# Fitting a nanobody to a peptidylprolyl isomerase

The site on this peptidylprolyl isomerase from Metakinetoplastina posed a mixed chemical problem. Aromatic and aliphatic side chains lay beside acidic and basic ones, so a binder had to cover greasy surface without stranding polar groups away from water.

Target sequence: MSRNDCVMMDKIIEGDGKTIPRQGSIVTLDYVGYLPDGRKFDSTIERGKPFVFRVGCGEVIKGWDEGIVQMSKGERSRLTMPPSLAFGSTGFPGIIPPNTVIVFEVTLLDVV

Starting nanobody (VHH) sequence: DVQLVESGGGLVQPGGSLRLSCAASGFISLIRLMSWFRQAPGKEREFIGAISWKSDGPYYAVSEKGRFTISRDNSKNTLYLQMNSLRPEDTAVYYCAANLGLVSAGSAGRADYWGQGTLVTVSS

All structures and effects on binding described here were computed, and none was measured at the bench. Residues are numbered sequentially along each chain, not by an antibody scheme. Every edit was made in the binder, on the best design so far, called the incumbent.

## The aromatic pocket and its charged rim

In round 1, introducing L102V+V103M impaired predicted binding. In CDR3, L102 had rested against target F41, F87, F92, I95 and I96, and V103 against target F51, W64 and F104. The variant could not be placed reliably, and neither edit could be blamed alone.

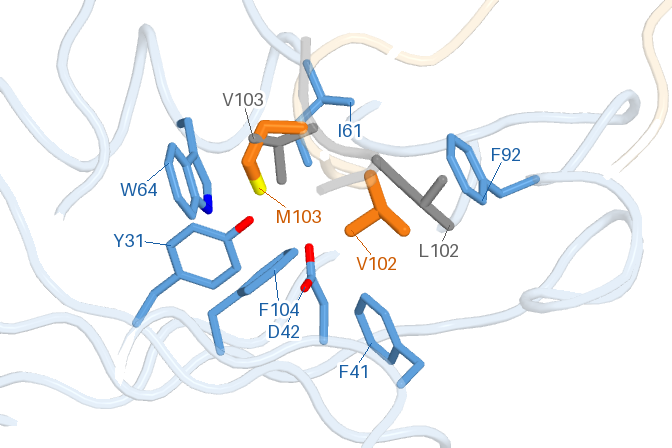
L102V+V103M near target F41, W64, F92 and F104, with old side chains gray, new ones orange and target residues blue. Each close-up shows one of several predicted models, with close polar atoms joined by dashes; the description keeps to bonds found in a majority of the models.

In round 2, L30R was binding-neutral in the prediction, and leucine stayed. This CDR1 residue had lain against target R47. Arginine kept that contact, hydrogen-bonded to its backbone and reached target K49, perhaps at the price of bringing like charges together.

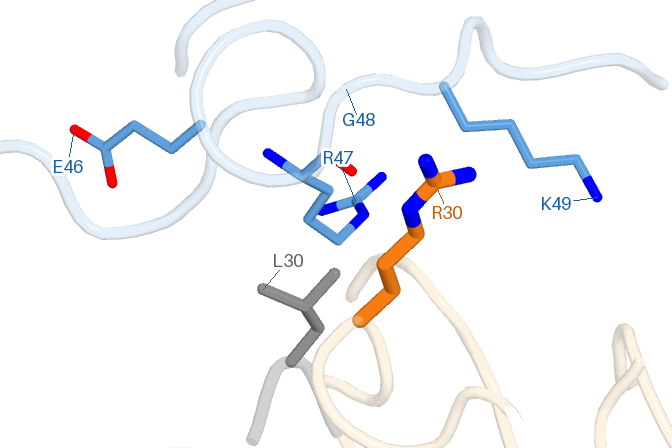
L30R beside target E46, R47 and K49.

Versus the incumbent, the R110K variant of round 3 was predicted to be about as good a binder, and was not kept. The CDR3 arginine had leaned on target E59, whereas lysine only grazed target V52 and E59. That packing apparently mattered little here.

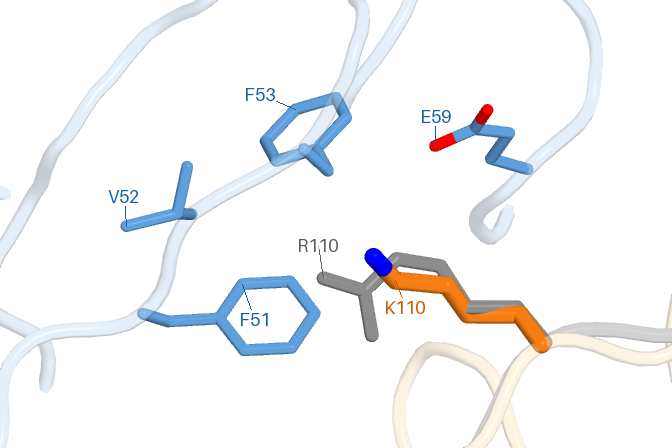
R110K near target F51, V52, F53 and E59.

Round 4 tried V103M alone, and the computed verdict was an impaired binder. Valine had sat among the target's aromatics, with a backbone hydrogen bond to target I61. Methionine gave no dependable pose, suggesting that a long, flexible chain fitted less well than a compact branch.

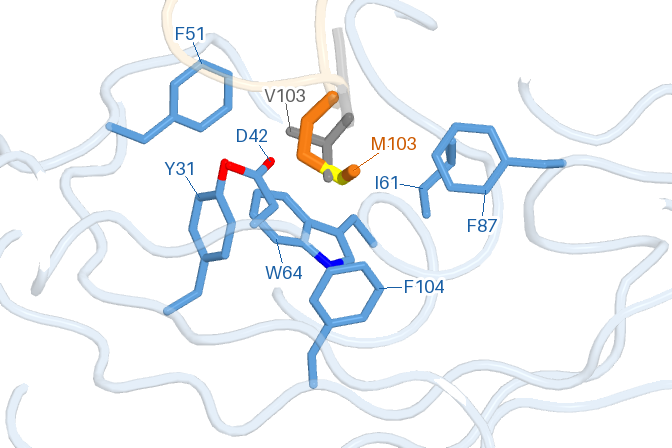
V103M among target Y31, F51, I61, W64 and F104.

## CDR3 and the surface around target E59

With S104G in round 5, predicted binding went up, and the variant became the incumbent. Serine had brushed target F51, E59 and V60; glycine brushed only the latter two. Nearby, binder V103 gained packing against target Y31 and V60, and binder L100 against target K49. Removing the side chain may have let the loop settle closer.

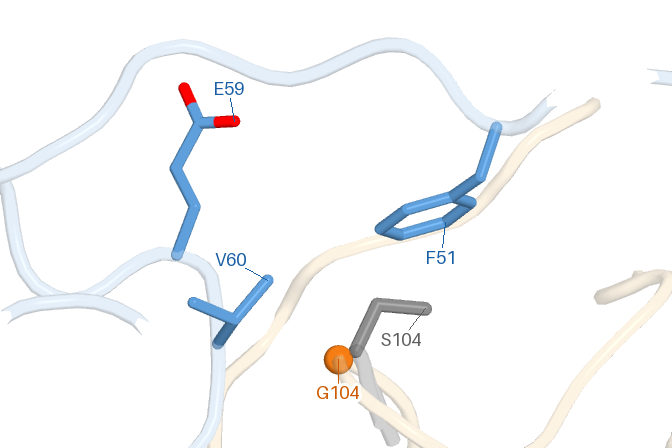
S104G beside target F51, E59 and V60.

Following L100W+G104M in round 6, the nanobody was predicted to bind far more weakly. L100 had touched target R47 and K49, with a backbone hydrogen bond to the former. Both edits added bulk, so crowding was plausible, but no trustworthy pose showed it.

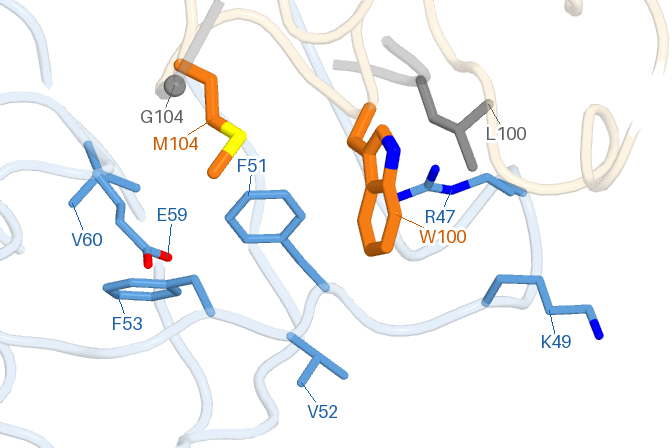
L100W+G104M near target R47, K49, F51 and E59.

When introduced in round 7, G109R improved predicted binding and was carried forward. Glycine had made no consistent contact, and arginine only skimmed target C57, G58 and E59. Binder S107, however, now hydrogen-bonded to the backbone of target G58 and met target E59, while binder L102 traded target F92 for F41. A positive charge may have drawn the loop toward the glutamate.

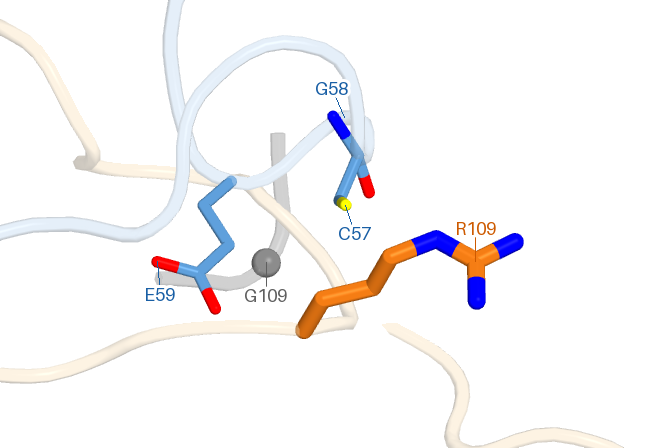
G109R near target C57, G58 and E59, with the old binder laid onto the new pose.

In round 8, G101E+L102F greatly hindered modelled binding. G101 had lain close to target Y31, D42 and R47, and L102 had joined hydrophobic packing to a backbone hydrogen bond with target D42. The new pose was uncertain, leaving acid-to-acid repulsion and an oversized ring as conjectures.

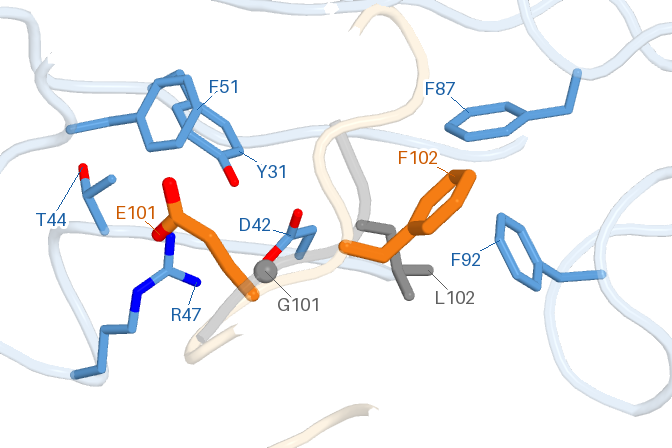
G101E+L102F near target Y31, D42, R47 and F87, with the variant laid onto the earlier design's pose.

Against the incumbent, the R32I+R110M variant of round 9 was predicted to be the weaker binder. In CDR1, isoleucine touched target D42 and I95 but gave up a salt bridge to that aspartate and a hydrogen bond to the backbone of target F41. Methionine kept contact with target F51 and E59 and added F53, but lost arginine's bond to the backbone of target V52. The added packing apparently did not repay the polar losses.

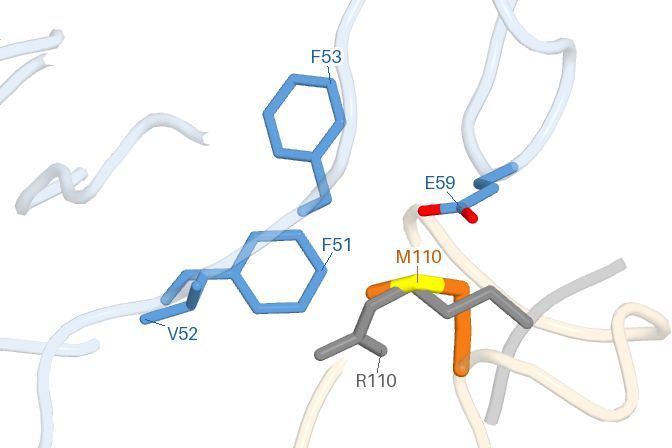
R110M beside target F51, V52, F53 and E59.

For R110L in round 10, the computed verdict was an impaired binder. Leucine lay against target F53 and E59, without arginine's contacts to target F51 and V52. Binder V103 and S107 also lost their hydrogen bonds to target I61 and G58, so the disturbance seemed to spread along CDR3.

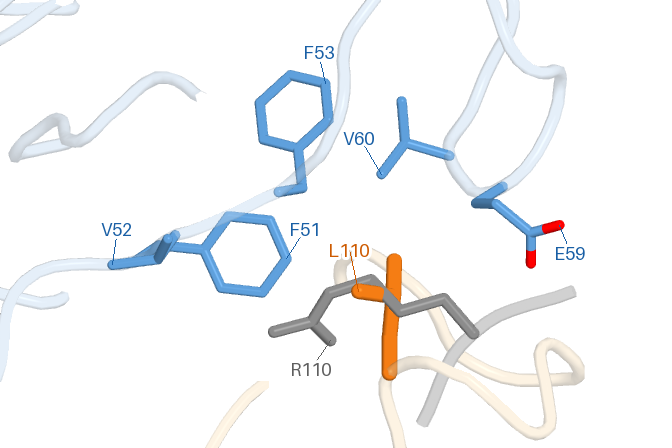
R110L near target F51, V52, F53 and E59.

## The target's F92 loop and the edges of the site

With L33V+Y59V in round 11, expected binding rose, giving a new incumbent. V33 in CDR1 preserved leucine's contact with target F92. In CDR2, where tyrosine had found no steady partner, V59 met target T90, F92 and P93. Binder A50 and L102 also closed on target F92 as binder A105 left it. The smaller pair may have allowed a snugger fit around this ring.

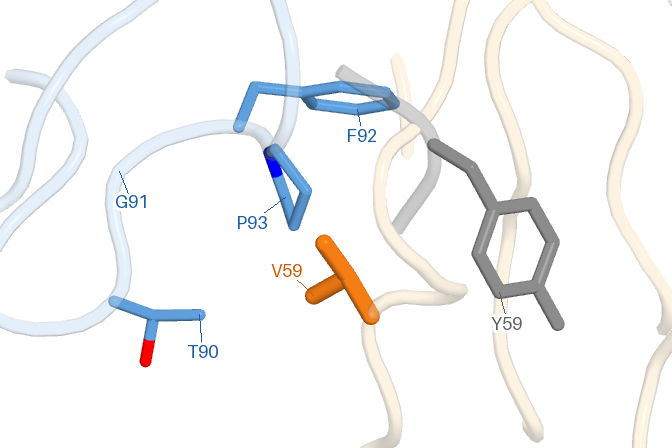
Y59V near target T90, F92 and P93, with the old binder laid onto the new pose.

Following L30R+V59Y+A105V+R110L in round 12, the nanobody was predicted to bind more strongly, and all four edits were kept. R30 hydrogen-bonded to the backbones of target E46 and R47, where leucine had by then lost contact. Y59 covered the same residues as valine, and V105 turned alanine's glancing touch on target F92 into packing. L110 exchanged the bond to target V52 for contact with target F53, and binder D112 gained a salt bridge to target R47, although several other polar contacts disappeared.

No single edit could take the credit. Alone, L30R had been neutral and R110L unfavorable, so their partners either outweighed them or changed their setting.

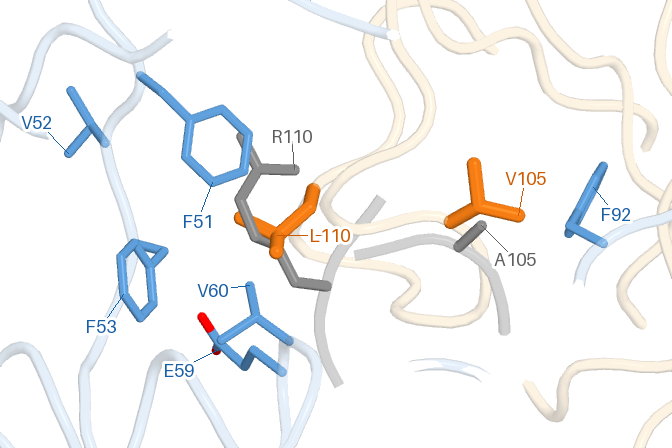
A105V+R110L near target F51, F53, E59 and F92.

Introducing G57T in round 13 improved modelled binding, and this variant became the incumbent. The CDR2 glycine had scarcely reached target P93, whereas threonine rested against it. Covering the nonpolar proline ring probably helped, even though binder R32 lost contact with target I95.

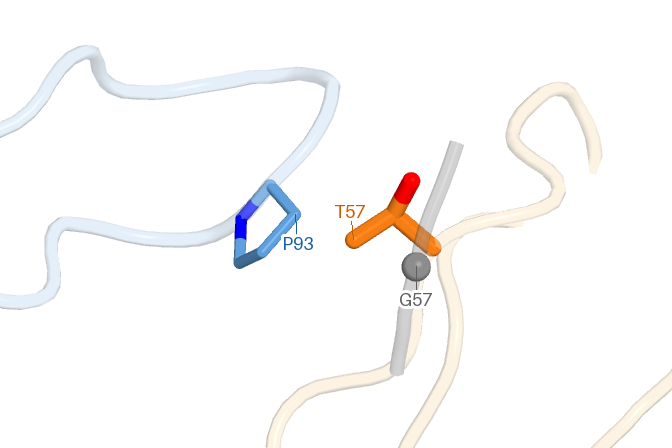
G57T beside target P93.

## CDR3 along the target's F51 strand

In round 14, G104M alone severely hindered predicted binding. Methionine pressed against target F51, which glycine had only grazed. Binder V103 shifted toward target I61, losing target Y31 and a hydrogen bond to target D42, and binder S107 lost its bond to target E59. The new contact seemed to come at the cost of displacing the loop.

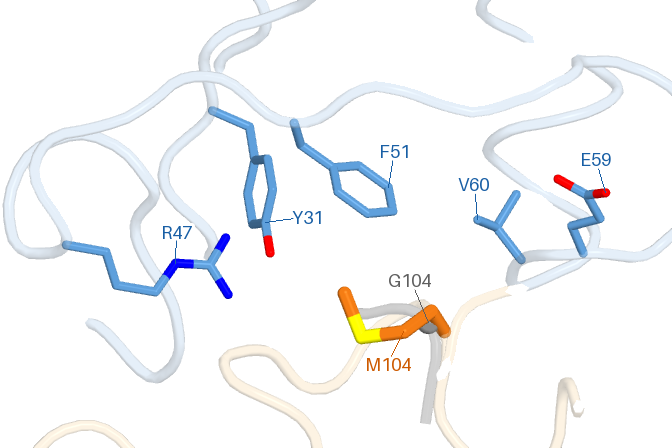
G104M among target Y31, R47, F51, E59 and V60.

Versus the incumbent, the L110I+D112E variant of round 15 was expected to be the weaker binder. Isoleucine matched leucine's contacts with target F51, F53 and E59. Aspartate had formed salt bridges to target R47 and K49, but glutamate held only the latter, and binder S107 lost its bond to target E59. These losses offered a likely reason, though the edits were not separated.

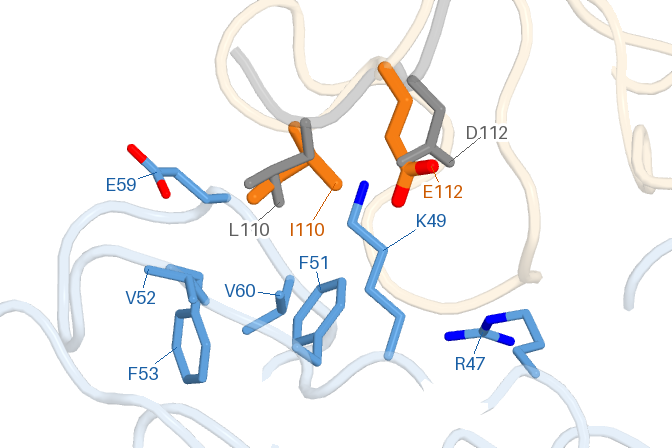
L110I+D112E near target R47, K49, F51, F53 and E59.

Round 16 tried G104R, and the computed verdict was a badly impaired binder. Unlike glycine, arginine lay against target F51, bonded to the backbone of target V52 and paired with target E59. Yet binder V103 and S107 again lost their hydrogen bonds to target D42 and E59. Even complementary chemistry apparently could not make up for reseating the loop.

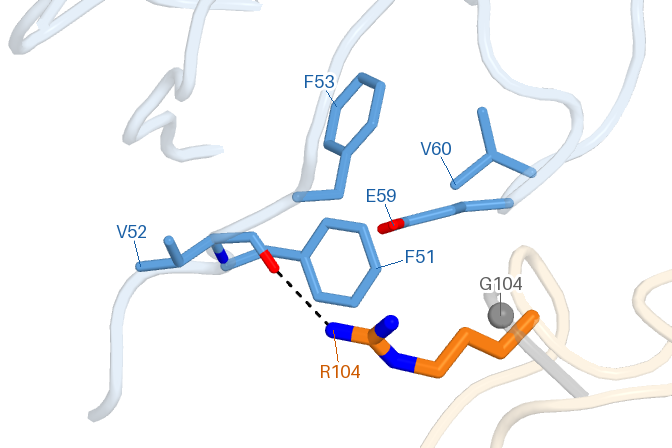
G104R beside target F51, V52 and E59.

With R32K+G104E+S107E+L110F in round 17, predicted binding went down sharply. K32 and F110 retained their predecessors' contacts, but E107 lost serine's bond to the backbone of target E59. E104 touched target F51 and paired with target R47, while approaching the like charge of target D42. Packing on target Y31, F92 and P93 also thinned. Filling position 104 was a reasonable suspect, although four edits shared the result.

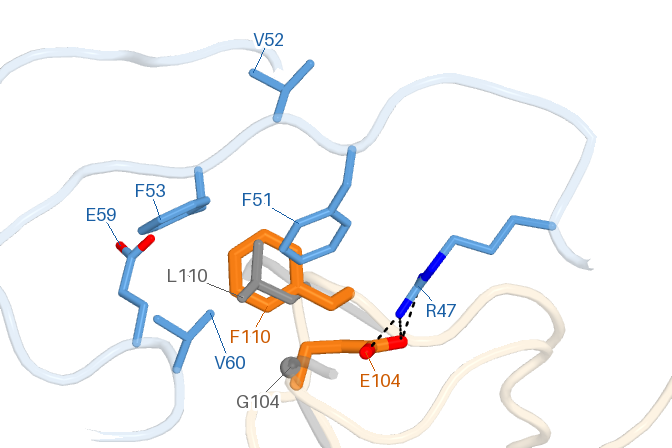
G104E+L110F near target R47, F51, F53 and E59.

## The whole interface

The best design was the incumbent from round 13, which differed from the start by L30R+L33V+G57T+S104G+A105V+G109R+R110L. It was predicted to bind far better than the start, with a confidently modelled interface.

Final sequence: DVQLVESGGGLVQPGGSLRLSCAASGFISRIRVMSWFRQAPGKEREFIGAISWKSDTPYYAVSEKGRFTISRDNSKNTLYLQMNSLRPEDTAVYYCAANLGLVGVGSARLADYWGQGTLVTVSS

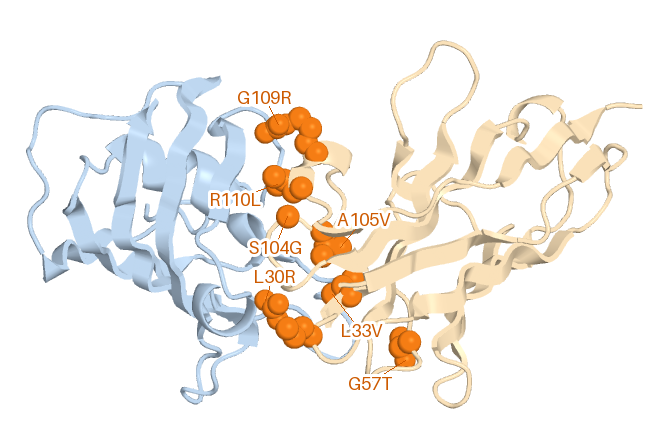
The final complex, with the target pale blue, the binder pale orange and side chains that differ from the start as orange spheres.

The predictions favored a branched aliphatic core, with binder L102 and V103 among the target's aromatics and their backbones bonded to target D42. Beside them they favored glycine at binder position 104. Around target F92 and P93 they favored a largely nonpolar cover from binder V33, A50, T57, Y59 and V105, with valine also accommodated at 59.

At the rim, the favored design used binder R30, R32 and S107 to hydrogen-bond to target backbone, set binder R109 against target E59, and paired binder D112 with target R47 and K49. Binder position 110 depended on context, with leucine succeeding only alongside other edits.

The predictions argued against methionine at 103 and, most consistently, a long side chain at 104, whatever its charge. They also disfavored combinations that altered binder positions 100 to 102 or removed polar contacts at the rim.